Side-chain changes at a nanobody interface with a marR-type protein

The target is an HTH marR-type domain-containing protein from Lactobacillales, and the binder is a nanobody.

Target sequence: MDDIQLFRILGSISRKATTEMNGLVRDLGLDNNLFLYLLRIAENEGLNQVDLSNLLQIDKTTLSRGLKKLEILGYIEKRTGSENKKYKQLFTTIKGSEVANVVANLERDYVNSSLKELNQADKVKLAKILSNIS
Starting nanobody, numbered straight through from its first residue: QVQLQESGGGLVQAGGSLRLSCAASGSINSNFLWGWYRQAPGKQRELVAVIYGDDTYEADSVKGRFTISRDNAKNTVYLQMDSLRPEDTAVYYCNARDVLEALQRYWGQGTQVTVSS

The predicted pose of the binder on its target:
């Protein structure tokens, strides 16, 4: 197996996980990777859009479109901060927090099942290897 | 495979209550996403509520009136419907999806709920 094929395996694993998760959350309106944005906001309430763009490693325009959809769905709200009025802070609504709990548990169980054939020693080795190239 | 059977529908006056049940049989495990959906005549099927583990979500149109729950010992999912309105009239469907095979959806045959004014 050459280095190009190895990298393609990593990409395939990521794409399969995203495809399955988008399928699970579609009826919640969280497909097209919107579930990723909601989960990061729920984990990091109060971050602004610039901070979130950096955290997610996506361009600001793509994030802005996704945030608008989440706001229309009633899952998030934006608040003006007293310190940085240029960028609003992001929070989940009560509705958004409830749906985020469902989605977070789905993600956890998908990941646990996907890794079930790896023992702890293998996971530690894999994490070290991936950290050297991330 | 998973088979789902809904029950508990019927005719009720506005302001009344019903409890729908969805009995599951077959290859059941703890990693199923359960949902209630409804379809009124001439409308698309819409999500009413989901439950995964202990976490639930109810759609805005039913929030505060409907409650999804489950009994793992009986492999049964419930929809408690309170303060019913004529616009809740629909066929109600139970749905299940294995988290690992999310494209495979299992549906019941549906139960009719009719709310008269």
């Amino acid at each position: 197996m050459d280095d190009i094929q190895l990298f393609r395996i990593l990409g395939s694993i990521s794409r399969k996980a995203t495809t399955e998760m988008n399928g699970l959350v579609r009826d919640l309106g969280l497909d097209n990777n919107l579930f990723l944005y909601l989960l990061r906001i729920a984990e990091n309430e109060g971050l602004n859009q610039v901070d979130l763009s950096n955290l997610l490693q996506i361009d600001k325009t793509t994030l802005s479109r996704g945030l608008k959809k989440l706001e229309i769905l009633g899952y998030i709200e934006k608040r003006t901060g007293s310190e940085n009025k240029k960028y609003k802070q992001l929070f989940t609504t009560i509705k958004g927090s409830e749906v985020a709990n469902v989605v977070a548990n789905l993600e956890r169980d998908y990941v646990n099942s996907s890794l079930k054939e790896l023992n702890q020693a293998d996971k530690v080795k894999l994490a070290k290897i991936l950290s050297n190239i991330s | 495979q998973v088979q789902l059977q809904e029950s508990g529908g019927g005719l009720v006056q506005a302001g009344g209550s019903l409890r729908l049940s969805c009995a599951a049989s077959g290859s059941i495990n703890s990693n199923f996403l359960w949902g209630w959906y409804r379809q009124a005549p001439g409308k698309q099927r819409e999500l009413v509520a989901v439950i995964y583990g202990d976490d639930t979500y109810e759609a805005d149109s039913v929030k505060g009136r409907f409650t999804i729950s489950r009994d793992n010992a009986k492999n049964t999912v419930y929809l408690q419907m309170d303060s019913l309105r004529p616009e809740d009239t629909a066929v109600y469907y139970c749905n299940a999806r294995d988290v690992l095979e999310a494209l495979q959806r299992y549906w019941g045959q549906g139960t009719q709920v009719t709310v008269s004014s």

All the structures and binding changes described here come from computer prediction; none has been measured in the lab.

1. The parent in this first round is the starting nanobody, and two mutations are made together, L33P and T56I. Leu33 sits in CDR1 and rests against Leu106 of the target. Thr56, in CDR2, only grazes the target's Glu98 and Val102. The pair L33P and T56I is predicted to weaken binding to the target, and by a large margin. The model no longer settles on a reliable placement for the nanobody, so there are no new contacts to read. Proline is rigid and restricts the backbone around it, which may disturb CDR1, but the two mutations are not separated here. The parent stays as it was.

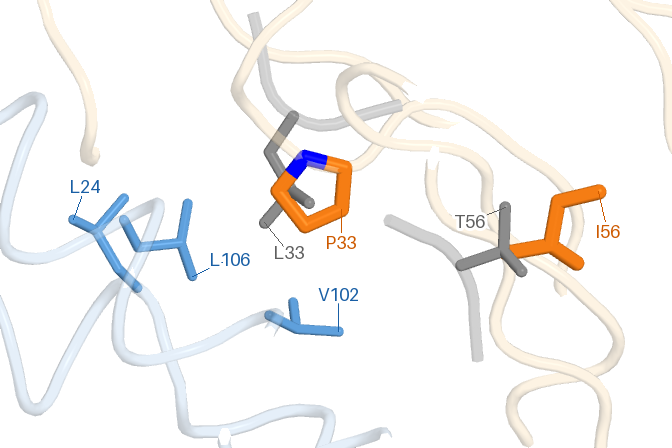
L33P and T56I in close-up, with the old side chains in gray, the new ones in orange and the target's Leu24, Val102 and Leu106 in blue. The close-ups each come from a single predicted structure, whose polar contacts are dashed; the description keeps to bonds found in a majority of the models.

2. Three mutations go into the same parent: N31K, D55S and L100V. Asn31 in CDR1 makes only slight contact with the target's Asp109. Asp55 in CDR2 lies against Asn101 and Val102 of the target and hydrogen-bonds to its Asn105. Leu100 in CDR3 sits against the target's Ser113. Together, N31K, D55S and L100V seem to enhance predicted affinity. Lys31 now lies against Asp109 and forms a salt bridge with it, while Ser55 and Val100 keep the contacts of the residues they replace. Nearby, the binder's Val99 shifts from the target's Tyr110 to its Leu106. The new pairing of opposite charges at Asp109 is a plausible source of the gain, though the three mutations are not tested apart. This triple mutant becomes the parent.

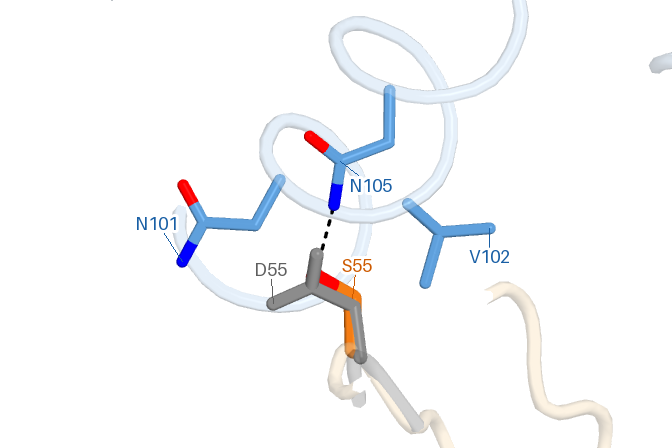
D55S in close-up, beside the target's Asn101, Val102 and Asn105.

3. The next set is S55G, Y57R and L103A. Ser55 holds the contacts just described, including its hydrogen bond to the target's Asn105. Tyr57, also in CDR2, covers Leu28, Lys95 and Val99 of the target. Leu103 in CDR3 leans on the target's Glu20 and Leu24. Quick pass on S55G, Y57R and L103A: the set seems to hurt predicted binding badly. The complex loses its dependable pose, so the replacements cannot be assigned contacts. Arginine at 57 would bring a positive charge close to the target's Lys95, which may be part of the problem; the other two mutations could matter as well. The parent is kept.

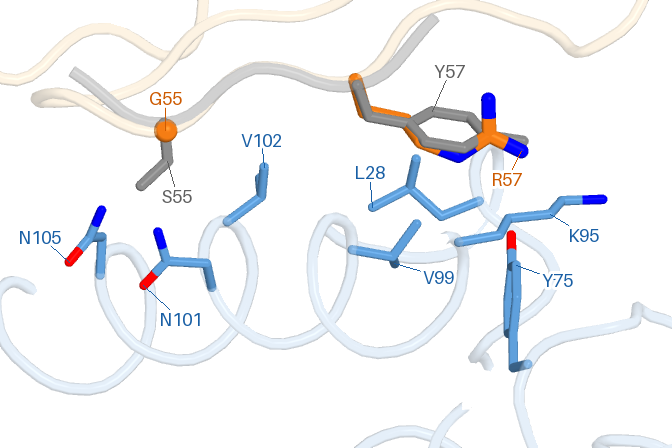
S55G and Y57R in close-up, with the target's Leu28, Lys95, Val99, Asn101 and Asn105 among the residues shown.

4. This round combines Y52R, R97K and R105F. Tyr52 in CDR2 nestles against the target's Asn105, Leu106 and Asp109, and hydrogen-bonds to Asp109. Arg97 in CDR3 hydrogen-bonds to the backbone of the target's Gly23 and lies along Leu24. Arg105, at the end of CDR3, forms a salt bridge with the target's Asp27 but also sits near Arg26, a like charge. Y52R, R97K and R105F together are predicted to weaken binding to the target greatly. Again the model offers no trustworthy pose. Tyrosine brings both an aromatic ring and a hydroxyl to its site, and arginine has neither, so Y52R may contribute to the loss, but the round cannot isolate it. The parent is unchanged.

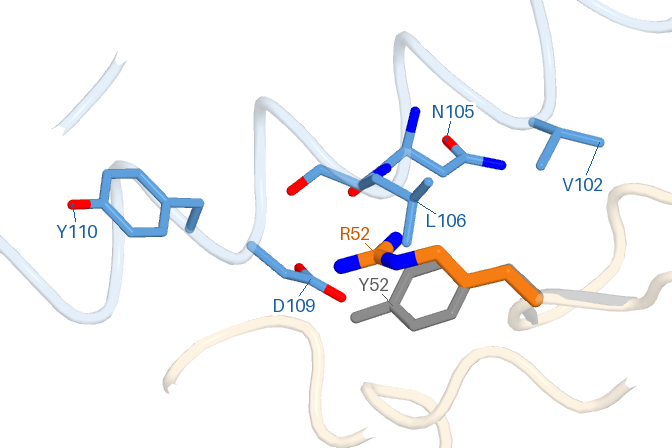
Y52R in close-up, laid onto the earlier design's pose, near the target's Asn105, Leu106 and Asp109.

5. Position 52 changes again, this time in the set Y52W, S55Q and R105K. The old residues are those of the parent: Tyr52 against Asn105, Leu106 and Asp109 of the target, Ser55 hydrogen-bonded to its Asn105, and Arg105 paired with its Asp27. In the model, Y52W, S55Q and R105K seem to diminish affinity sharply. No reliable arrangement survives from which to read new contacts. Tryptophan keeps an aromatic ring but is bulkier than tyrosine and lacks its hydroxyl, which may make it a poor substitute here. Glutamine at 55 is also larger than serine, so the blame stays shared. The parent remains in place.

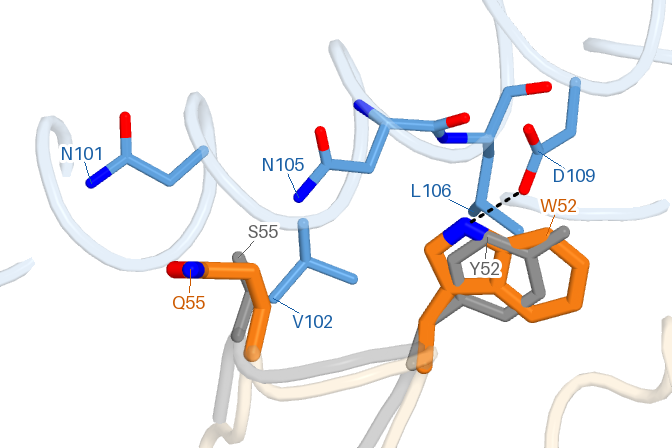
Y52W and S55Q in close-up, with the target's Asn101, Asn105, Leu106 and Asp109 among the residues shown.

6. Two CDR2 mutations come next, V50M and S55I. Val50 has only light contact with the target's Leu28 and Val102. Ser55 touches Asn101 and Val102 and hydrogen-bonds to Asn105. Quick pass on V50M and S55I: the pair seems to hurt predicted binding, plainly but without the collapse of the previous round. Met50 settles more firmly against the target's Leu28, and Ile55 lies against Asn101, Val102 and Asn105. What disappears is the hydrogen bond to Asn105, along with Tyr57's contact with the target's Lys95. Isoleucine has a nonpolar side chain that cannot hydrogen-bond, a likely handicap beside two asparagines. The parent does not change.

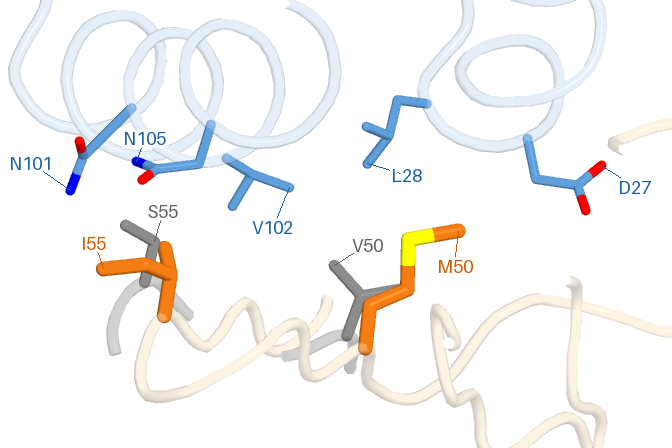
V50M and S55I in close-up, with the target's Leu28, Asn101, Val102 and Asn105 among the residues shown.

7. The mutations move to CDR3 with D98E and V99P. Asp98 has no lasting contact with the target. Val99 rests against the target's Leu24 and Leu106. D98E and V99P are predicted to leave binding to the target about unchanged. Glu98 still finds no settled partner, and Pro99 touches the same two leucines as the valine did. Elsewhere, Lys31 no longer lies against the target's Asp109. The two exchanged side chains keep their local character, one acidic and one nonpolar, which probably explains the small effect. With no clear gain, the parent is retained.

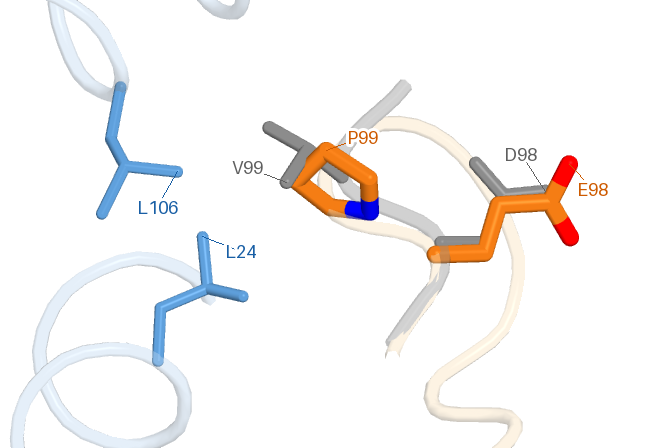
D98E and V99P in close-up, beside the target's Leu24 and Leu106.

8. Here V50I, Y57T and R105Y are made together. Val50 lightly meets the target's Leu28 and Val102, Tyr57 covers its Leu28, Lys95 and Val99, and Arg105 pairs with its Asp27. V50I, Y57T and R105Y together seem to leave predicted affinity about intact. Ile50 now rests against the target's Leu28. Thr57 keeps only Val99 from the old set but gains a hydrogen bond to Glu98, and Tyr105 has no settled contact. Around them, the binder's Arg97 forms a salt bridge with the target's Asp27, Leu33 reaches its Leu24, and the backbone of Glu58 hydrogen-bonds to its Lys95. In exchange, the binder's Val99 leaves the target's Leu24 and Leu106, and Asp60 no longer lies against Lys95. Gains and losses may simply offset each other. The parent stays.

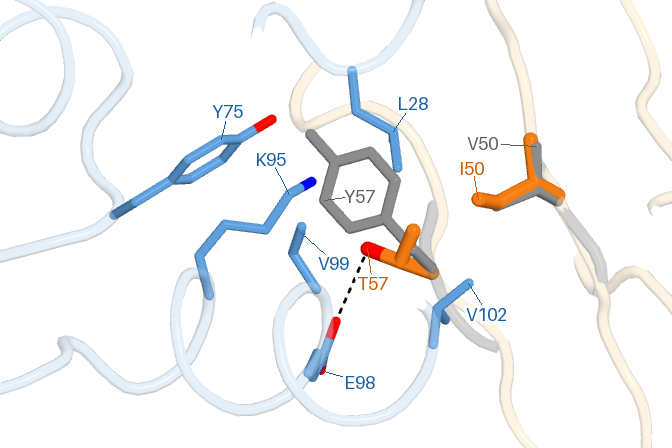
V50I and Y57T in close-up, with the target's Leu28, Lys95, Glu98 and Val99 among the residues shown.

9. A single mutation, R105Q, tests position 105 alone. Arg105 forms a salt bridge with the target's Asp27 while sitting near the like charge of Arg26. Quick pass on R105Q: it seems to help predicted binding. Gln105 makes no lasting contact with the target, so the contacts alone do not explain the improvement. Glutamine is polar but uncharged, and one possibility is that it relieves repulsion from the target's Arg26. Because nothing else changes, the predicted gain belongs to this mutation. R105Q joins the parent.

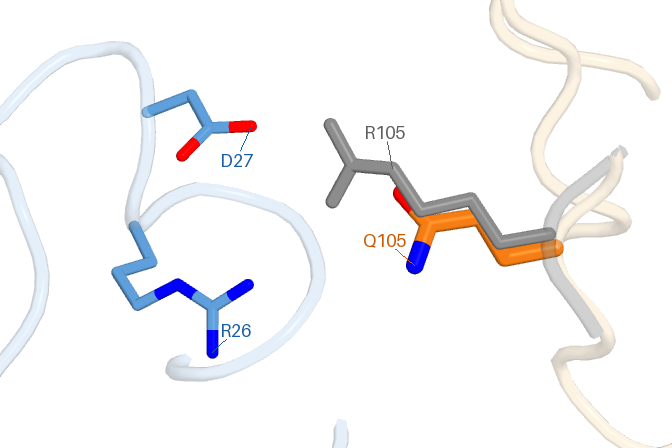
R105Q in close-up, near the target's Arg26 and Asp27.

10. Another single mutation follows, Y57W. In the new parent, Tyr57 still covers the target's Leu28, Lys95 and Val99. Y57W is predicted to leave binding to the target roughly unchanged. Trp57 remains against Leu28 and Val99 but gives up Lys95. Meanwhile, the binder's Leu47 comes to rest on the target's Leu28, and its Val50 on Val102. Tryptophan is larger than tyrosine but still aromatic, which may be why the site accepts it. The parent keeps its tyrosine.

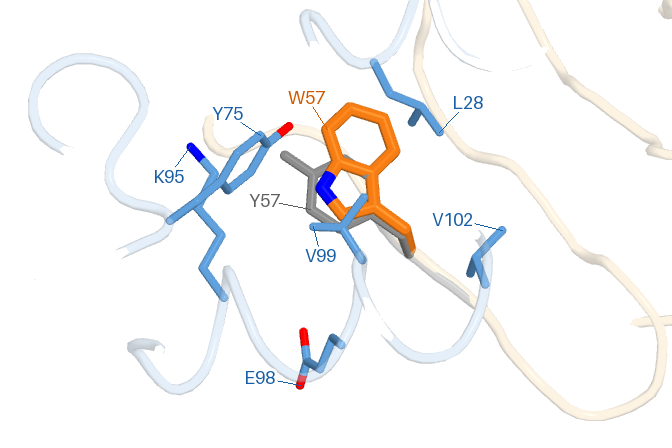
Y57W in close-up, with the target's Leu28, Lys95 and Val99 among the residues shown.

11. T56A and R97Y are paired in this round. Thr56 just brushes the target's Glu98 and Val102. Arg97 does much more in the current parent: it hydrogen-bonds to the backbone of the target's Gly23, lies along Leu24 and forms a salt bridge with Asp27. In the model, T56A and R97Y seem to diminish affinity severely. The prediction gives no dependable pose. Tyrosine is neutral and cannot replace the charge pairing with Asp27, so R97Y is the likelier culprit, although the pair is not separated. The parent is kept.

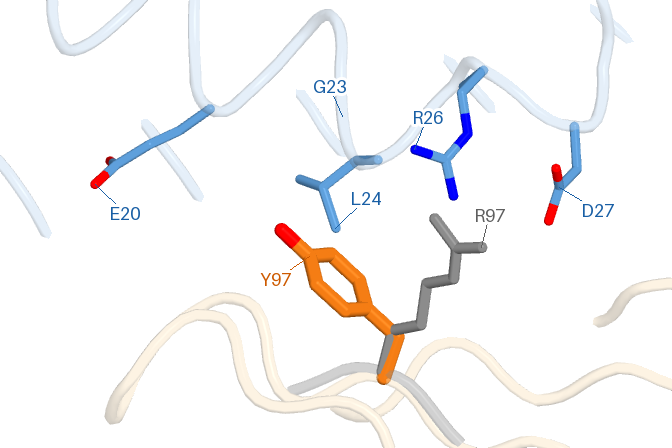
R97Y in close-up, laid onto the earlier design's pose, near the target's Gly23, Leu24 and Asp27.

12. Three mutations arrive together: L33I, Y52D and Y57W. Leu33 rests on the target's Leu106. Tyr52 sits among its Asn105, Leu106 and Asp109, hydrogen-bonded to the last, and Tyr57 covers its Leu28, Lys95 and Val99. Quick pass on L33I, Y52D and Y57W: the set seems to hurt predicted binding heavily. Once more there is no reliable pose to inspect. Y57W made little difference alone, so suspicion falls on the other two. Aspartate at 52 would put a negative charge near the target's Asp109, where like charges repel. The parent is unchanged.

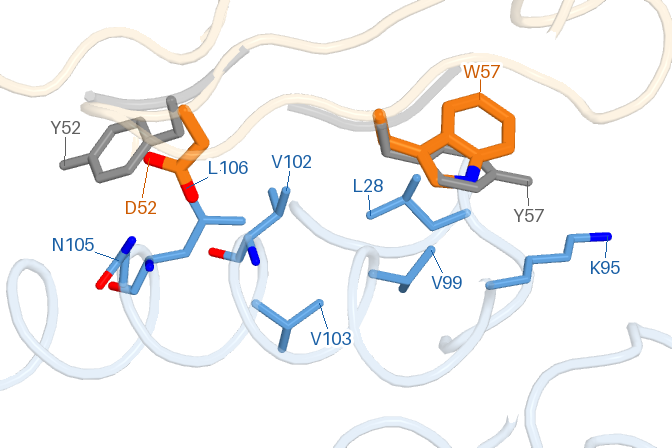
Y52D and Y57W in close-up, laid onto the earlier design's pose, with the target's Leu28, Lys95, Val99, Asn105 and Leu106 among the residues shown.

13. The neighbors Y57F and E58Y change together in CDR2. Tyr57 has its familiar contacts with the target's Leu28, Lys95 and Val99, while Glu58 has no lasting one. Y57F and E58Y are predicted to strengthen binding to the target. Phe57 keeps all three old contacts and adds Tyr75 and Glu98. Tyr58 still has no settled contact. In CDR3, Ala102 now meets the target's Glu20, while Leu103 lets go of Glu20 and Leu24. Phenylalanine keeps the aromatic ring without the polar hydroxyl, which may suit the nonpolar Leu28 and Val99, but any share due to E58Y is unknown. Both mutations enter the parent.

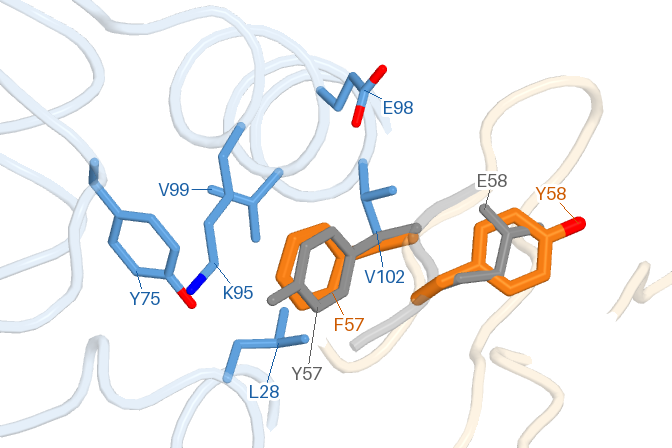
Y57F and E58Y in close-up, with the target's Leu28, Tyr75, Lys95, Glu98 and Val99 among the residues shown.

14. Y52Q, T56L and F57A are tried on the new parent. Tyr52 has its usual place by the target's Asn105, Leu106 and Asp109, Thr56 grazes Glu98 and Val102, and Phe57 covers Leu28, Tyr75, Lys95, Glu98 and Val99. Y52Q, T56L and F57A together seem to diminish predicted affinity by a large margin. This time the contacts can be read. Gln52 still touches Asn105 and Leu106 and hydrogen-bonds to Asp109, and its backbone adds a hydrogen bond to Asn105. Leu56 still does little. Ala57 reaches only Val99, and the binder's Ala102 loses the target's Glu20. Alanine is too small to cover what phenylalanine did, a likely part of the loss. The parent stays.

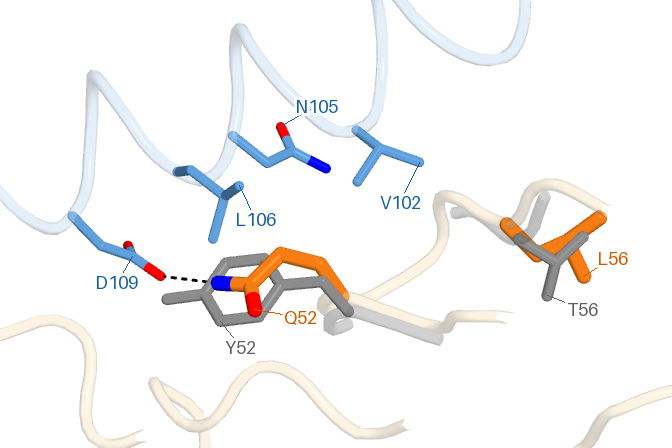
Y52Q and T56L in close-up, near the target's Val102, Asn105, Leu106 and Asp109.

15. In CDR3, R97K is combined with D98E. Arg97 currently hydrogen-bonds to the backbone of the target's Gly23 and lies along Leu24, close to Arg26. Asp98 has faint contact with Leu24. Quick pass on R97K and D98E: the pair seems close to binding-neutral in the prediction. Lys97 trades the Gly23 and Leu24 contacts for a salt bridge with the target's Asp27. Glu98 behaves like the aspartate before it, and the binder's Val99 moves off the target's Tyr110. Both replacements preserve the charge, which probably explains the tolerance. The parent is retained.

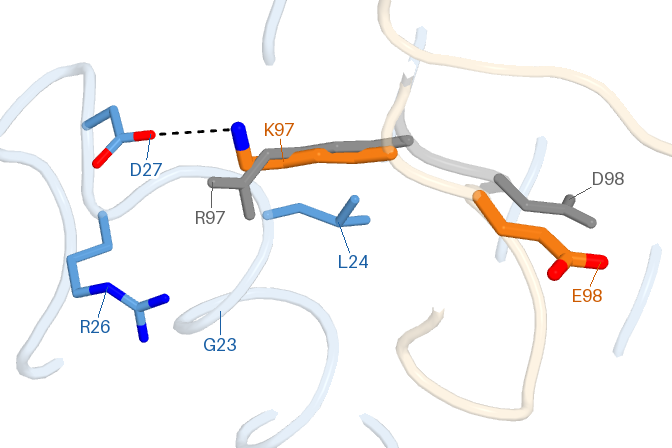
R97K and D98E in close-up, with the target's Gly23, Leu24, Arg26 and Asp27.

16. The single mutation K31F returns to CDR1. Lys31 lies against the target's Asp109 and forms a salt bridge with it. K31F is predicted to leave binding to the target about the same. Phe31 still lies against Asp109 but has no charge to pair with it. The salt bridge therefore seems to add little beyond what phenylalanine's contact can supply. The parent keeps Lys31.

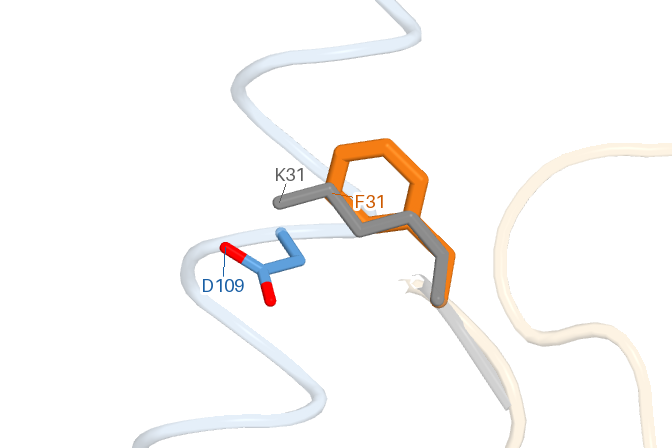
K31F in close-up, beside the target's Asp109.

The best design overall is the parent that emerged from round 13. It carries N31K, D55S, Y57F, E58Y, L100V and R105Q, and is predicted to bind far better than the starting nanobody.

Final sequence: QVQLQESGGGLVQAGGSLRLSCAASGSINSKFLWGWYRQAPGKQRELVAVIYGDSTFYADSVKGRFTISRDNAKNTVYLQMDSLRPEDTAVYYCNARDVVEALQQYWGQGTQVTVSS

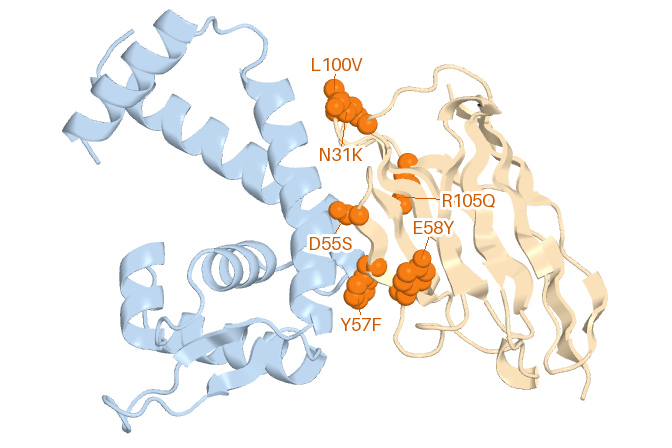
The whole final complex, with the target in pale blue, the nanobody in pale orange and the side chains that differ from the start as orange spheres.

What this target wants from a binder, as far as the predictions go, is a well-filled CDR2 flanked by a few polar and charged contacts. Position 52 favors tyrosine, which meets the target's Asn105, Leu106 and Asp109. Arginine, tryptophan, aspartate and glutamine there all belong to sets that lose heavily, though none was tried alone. Position 57 favors an aromatic side chain over the target's Leu28 and Val99. Phenylalanine is in the best design and tryptophan is tolerated; threonine held even in a mixed set, while arginine and alanine appear only in sets that fare far worse.

Position 55 suits a small polar residue such as serine, hydrogen-bonded to the target's Asn105; glycine, glutamine and isoleucine all came in losing sets. At position 33, leucine against the target's Leu106 is the safer choice, since proline and isoleucine appear only in failing combinations. Position 97 favors a positive charge near the target's Asp27, with lysine an apparent stand-in for arginine. Position 31 accepts lysine or phenylalanine against Asp109.

At position 105, the predictions favor uncharged glutamine over arginine, the clearest single-mutation result here. The framework residues Tyr37, Asp60 and Lys63, which meet the target's Asp27, Lys95 and Glu98 respectively, were never varied, so keeping them is a cautious choice rather than a tested one. The main things to avoid are replacing Tyr52, shrinking the side chain at 57 to alanine, and placing a charge beside a like charge on the target.